A nanobody against a Campylobacter peptidase, swap by swap

The target is a peptidase from Campylobacter: MENIFLCSYFAEVASKINELVKFSGKKVAFIDTAAKFEEVNFYVGEAVEILENFGAKLTRIDLSCTQDLAAQISECDEFFVADDILNTINECDIIYISGGNTFYLLSELRKSHAAQAIKDAVQAGKIYIGESAGAVVAAPDTRYATLMDENSVNVSDFTGLNLVDFFIVPHFGCEPFIEATRETMKKFGNSCDLRPINNAEFISL

The starting nanobody, numbered sequentially along its chain, is: QLQLVESGGGLVQAGGSMRLSCAASRNIASDRVGWHRQAPGKQRELVAKIVGEFISYADSVKGRFTISRDNTKNTVYLQMNSLKVEDTAVYYCAAQEPFGSQEYWGQGTQVTVSS

Here is the predicted structure of the unmutated complex.
């Protein structure tokens, strides 16, 4: 059974993924952190609406808000915050990571300590769906994405979730990413196993 | 560059039906396409949206309006049934490439529903 689904634009491929996953009755840990500061973020609401229309039950997670809550409690109760994330991941059937900024997402995965929980859950057979930035972070390393996303938070550790052994290049040949994806293939294609996909495609494993 | 041309508007009696068309100058199968309307003195509002196979409607038109697409003709339709006087507005087609910031608009077509 395939349990990893990487796409550029979930709305375009959701019906096909549903034929394989069958979302009805499934619990989804929906991580929208990548989109938090993005000017263009309509794809988050679209993904939520689509999943709910297929009968999934979503728990929305912003990894940055769990840290903010812990800081506001003033006791540095990091175990309480980590337990909420772990409980949501452990109770879900599907981990969904939305598009947005890849490097902001990486930063928050580290700060929240969620990366290992996600890796363990996927290794145990839970379904992973990554859209755009959520697909990129599944790679072993994300340095190849520096031409496609701004590293505004200045991450220096580009290690990905390492759920797959290749480097997906989403939005290939699609506006507004035509030049950025082409330059990515040119710069990194000799050193990385790059897998380009357009907005109507996905890769499943 | 994308050009959108709406057609099919006009005068119709309440309870009647009308079909609007939005013809695009290029293939828009992968674009986010929507119908919006603006009544006199009101803000423009989204009425219906189609992206891939995903379709959504404003609550005020659910069950009465149907959006559809013919990709072989680069055309998106809005079938409007059980029309009400409050549906009177200028109707605009809008399209946007996914993840793009540029939104393209048609010039609009007037729909007038008389009692």

All structures and outcomes here are computed predictions, and none has been tested in the lab.

The first mutant, F99I in the nanobody's CDR3 loop, is predicted to bind more weakly than the start. An aromatic ring gives way to a smaller, branched side chain, but neither design is placed reliably on the target, so no contact can explain the drop.

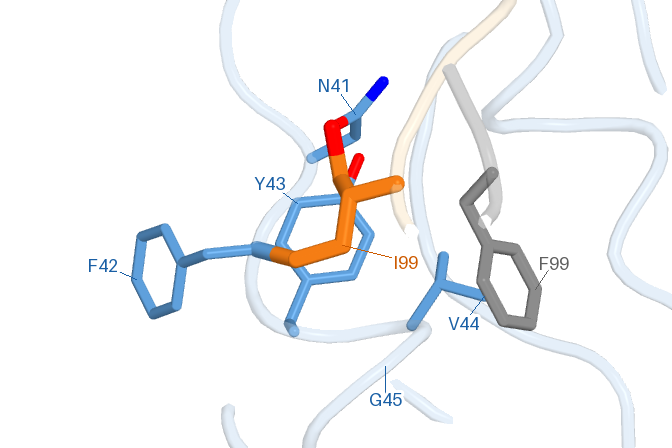
F99I near target N41, F42, Y43, V44 and G45, with the old binder laid onto the new pose, the old side chain in gray, the new one in orange and target residues in blue. Dashes in these pictures mark polar contacts in a single prediction; a bond that most other predictions lack is treated as absent in the text.

F54P, in CDR2, is also predicted to diminish binding. Proline restricts the backbone and may distort the loop, though with the binding position still uncertain, that is only a guess.

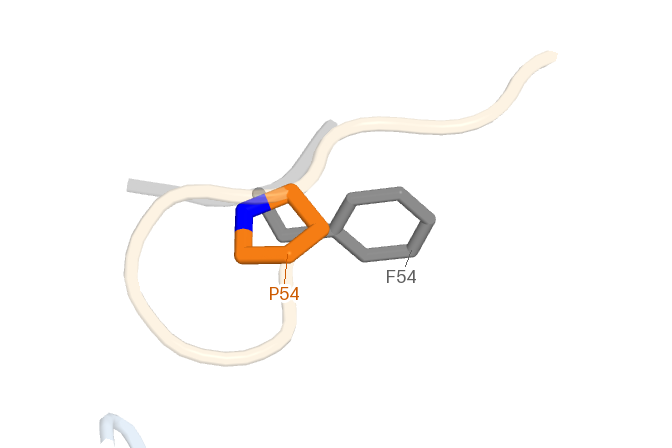
F54P, with the old binder laid onto the new pose and no target residue close enough to draw.

With R32I/E53H, the modelled interaction gets weaker. The swaps remove a positive charge from CDR1 and a negative one from CDR2. Their effects cannot be separated, and there is no dependable interface to inspect.

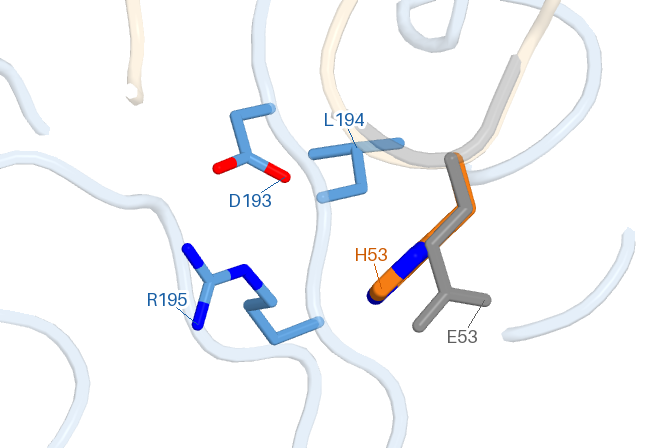
E53H near target D193, L194 and R195, with the old binder laid onto the new pose.

E53Y is predicted to bind more weakly as well. Trading the CDR2 acid for a large aromatic side chain leaves the nanobody's placement unresolved, and the start remains the current lead.

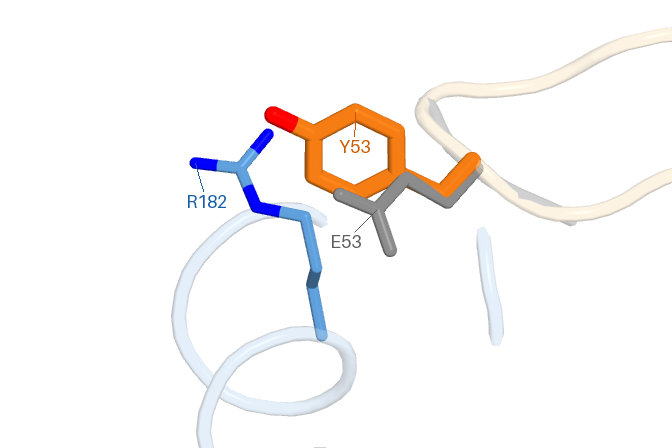
E53Y near target R182, with the old binder laid onto the new pose.

G100M, in CDR3, is predicted to boost binding greatly. The nanobody now has a well-defined position, with its new methionine resting against E175 and P176 in a target loop. Glycine has no side chain, whereas methionine's long, nonpolar one probably suits the proline ring and the carbon stem of the glutamate. This mutant becomes the current lead.

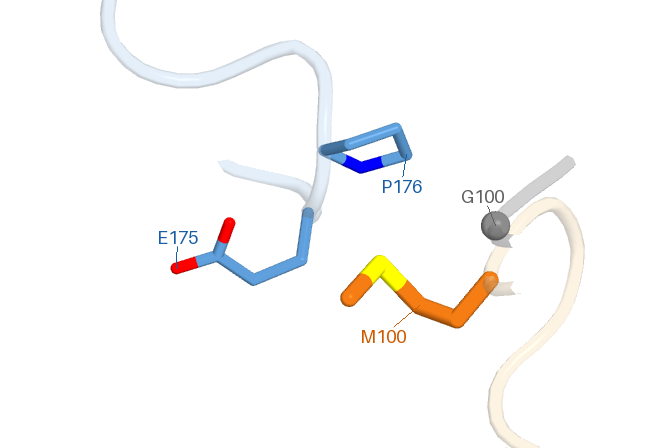
G100M with target E175 and P176.

F54T makes the modelled interaction weaker than the current lead's. The phenylalanine lies against E49, I50 and N53 on a target helix. Threonine keeps I50 and reaches target A11, hydrogen bonding to its backbone, but lets go of E49 and N53. Elsewhere, binder K49 and V51 pick up contacts with target E46 and E12 respectively, while binder S56 loses its hydrogen bond to target E49. The gains apparently do not cover the losses.

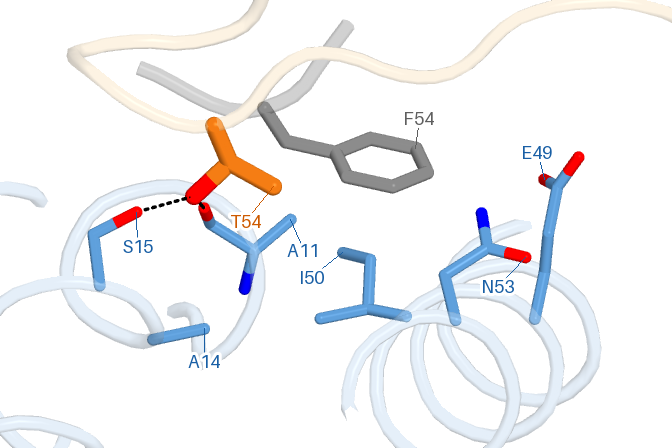
F54T with target A11, A14, S15, E49, I50 and N53.

The double mutant R32Q/E97D is predicted to bind far more weakly. In the current lead, binder R32 leans on target F42 and forms a salt bridge with target E46, while binder E97, in CDR3, only grazes target E175. After the swaps, the nanobody can no longer be placed with confidence. Neutral glutamine cannot make a salt bridge, so it is the likelier cause, although the pair does not isolate it.

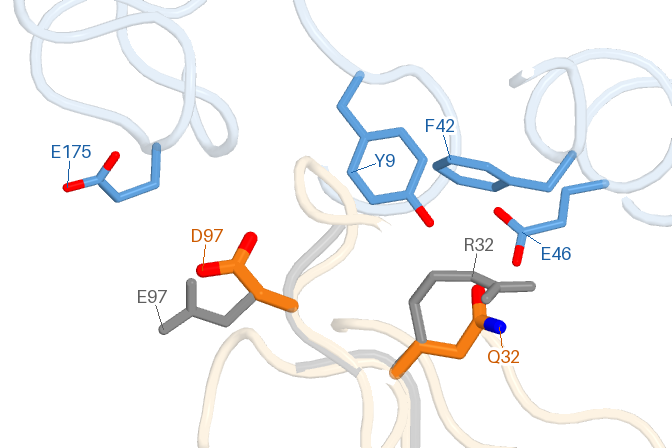
R32Q/E97D laid onto the earlier design's pose, with target Y9, F42, E46 and E175.

With S30H/E53D, the modelled interaction gets much stronger. In CDR1, serine scarcely reaches target E12, but the larger histidine sits against it and forms a hydrogen bond, a natural pairing for a donor and an acid. In CDR2, shortening glutamate to aspartate reduces a contact with target S15 to a light touch. The contacts point toward the histidine, but either swap could contribute. Both join G100M in the current lead.

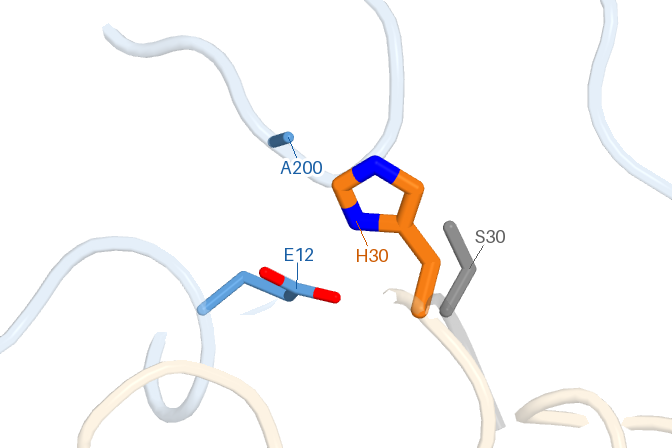
S30H with target E12 and A200.

M100K is predicted to diminish binding. Lysine might seem a good partner for target E175, and it does lie against that residue, but it forms no salt bridge and loses methionine's contact with target P176. Covering the proline with a nonpolar group appears to matter more than offering an opposite charge.

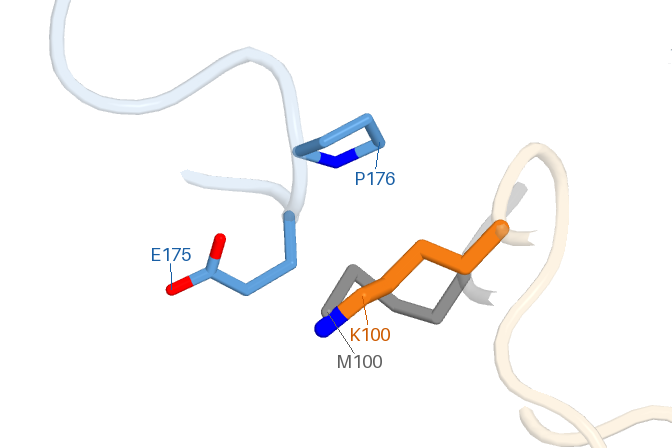
M100K with target E175 and P176.

F54A leaves predicted binding about the same. Alanine still touches target I50 while giving up E49 and N53, which suggests that the ring's extra reach adds little. The current lead stays as it is.

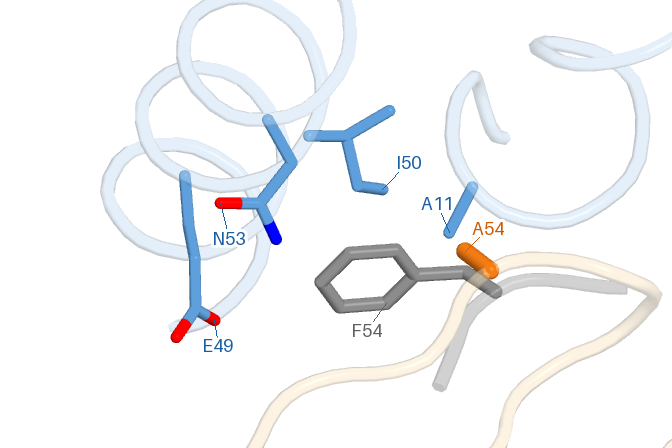
F54A with target A11, E49, I50 and N53.

R32V sharply weakens the modelled interaction. In the current lead, the arginine lies against target Y9 and F42 and pairs with E46. Short, uncharged valine manages only a brush with Y9. Binder V51 also loses target A11, and new contacts from binder F54 to target E46 and from binder F99 to target P176 do not compensate. The position seems to need arginine's length, its charge or both.

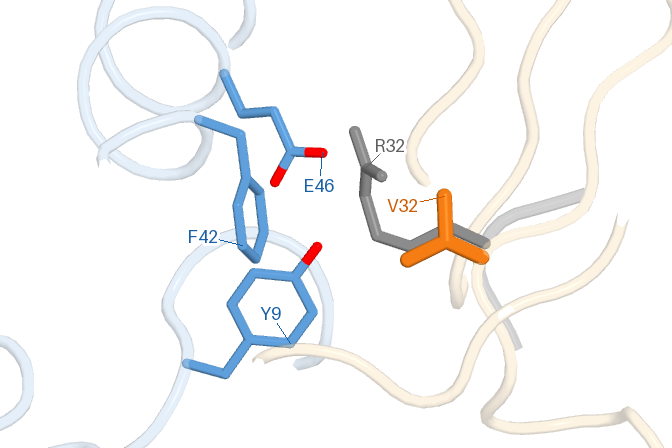
R32V with target Y9, F42 and E46.

I55Y, in CDR2, makes no real difference to predicted binding and is not kept. Isoleucine and tyrosine both merely skim target N53, so the added bulk seems to find nothing to engage.

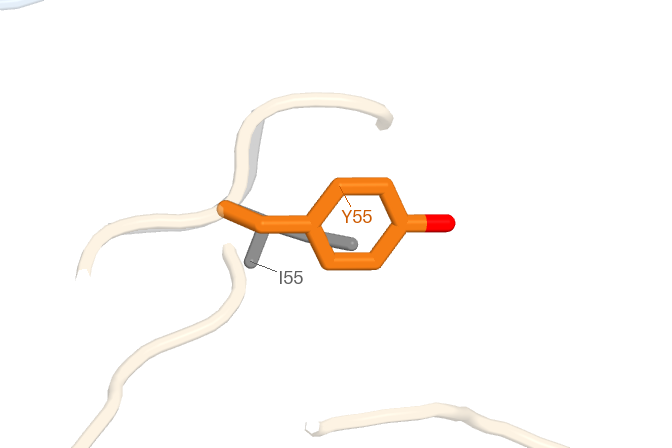
I55Y, with no target residue close enough to draw.

The F54L mutant is predicted to bind more tightly. Leucine keeps the contacts with target E49 and I50 and trades N53 for E46. Next door, binder D53 gains a backbone-to-backbone hydrogen bond with target A11, plus hydrogen bonds to the backbones of target A14 and S15. Binder V51 loses its contact with target A11, and binder S56 its hydrogen bond to target E49. Leucine may be compact enough to let CDR2 settle closer while offering the helix more nonpolar surface than alanine or threonine can. The swap is added to the current lead.

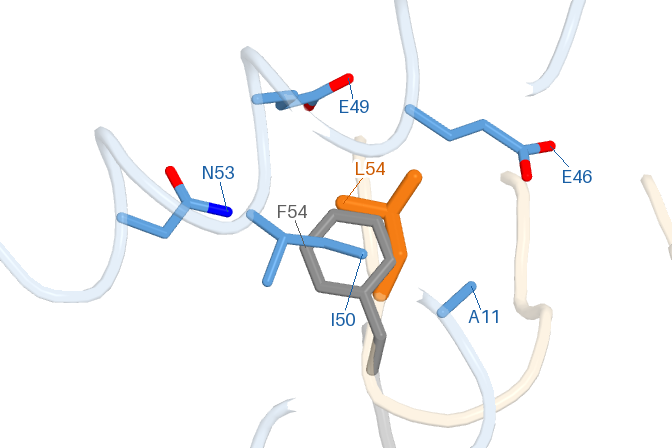
F54L with target A11, E46, E49, I50 and N53.

R32I on its own is predicted to diminish binding severely. Arginine's contact with target F42 and its salt bridge to target E46 give way to a complex with no reliable arrangement. As with valine, a branched hydrocarbon looks like a poor substitute for a long, positive side chain facing an acid.

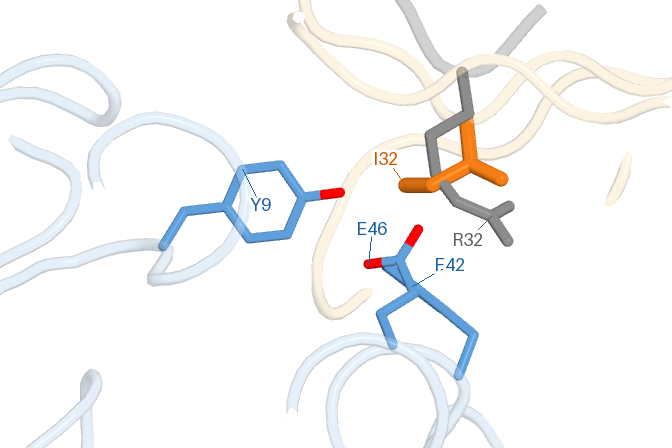
R32I with target Y9, F42 and E46.

With E97D/F99L, the modelled interaction becomes far weaker. Binder F99 nestles among the rings of target Y9, F42, Y43, H171 and F177, whereas binder E97 hardly meets target E175. The mutant has no trustworthy position on the target. Leucine plausibly cannot fill that aromatic pocket as phenylalanine does, but E97D appears in both this pair and R32Q/E97D and is never tried alone, so it may share the blame.

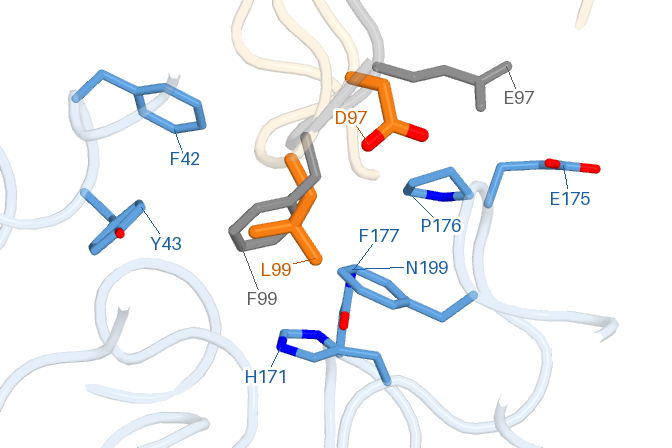
E97D/F99L with target F42, Y43, H171, E175, P176, F177 and N199.

The best design overall carries S30H/E53D/F54L/G100M and is predicted to bind far more tightly than the start, with a confidently modelled interface: QLQLVESGGGLVQAGGSMRLSCAASRNIAHDRVGWHRQAPGKQRELVAKIVGDLISYADSVKGRFTISRDNTKNTVYLQMNSLKVEDTAVYYCAAQEPFMSQEYWGQGTQVTVSS

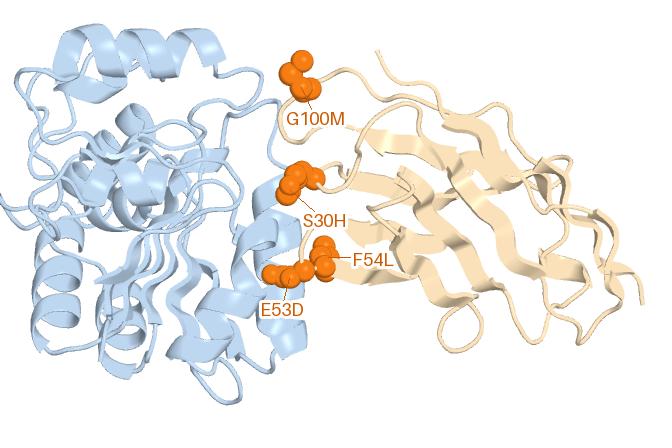
The whole final complex, with the target in pale blue, the binder in pale orange and the side chains that differ from the start as orange spheres.

Against this target, the predictions favor a nanobody that engages with every CDR loop. In CDR3, that means phenylalanine at 99 in the target's aromatic pocket, with binder P98 beside it on target Y9, and a long, nonpolar methionine at 100 over target E175 and P176. In CDR1, they favor arginine at 32, spanning target F42 and E46. Histidine at 30, hydrogen bonded to target E12, and aspartate at 53 in CDR2, bonded to the target backbone at A11, A14 and S15, are supported as a pair. Position 54 does best with a medium-sized nonpolar leucine against the target helix around I50, while extra bulk at 55 adds nothing evident.

The predictions argue most strongly against shorter, uncharged side chains at binder position 32. They also disfavor glycine or lysine at 100, threonine or proline at 54 and, less certainly, replacing the ring at 99 with an aliphatic side chain.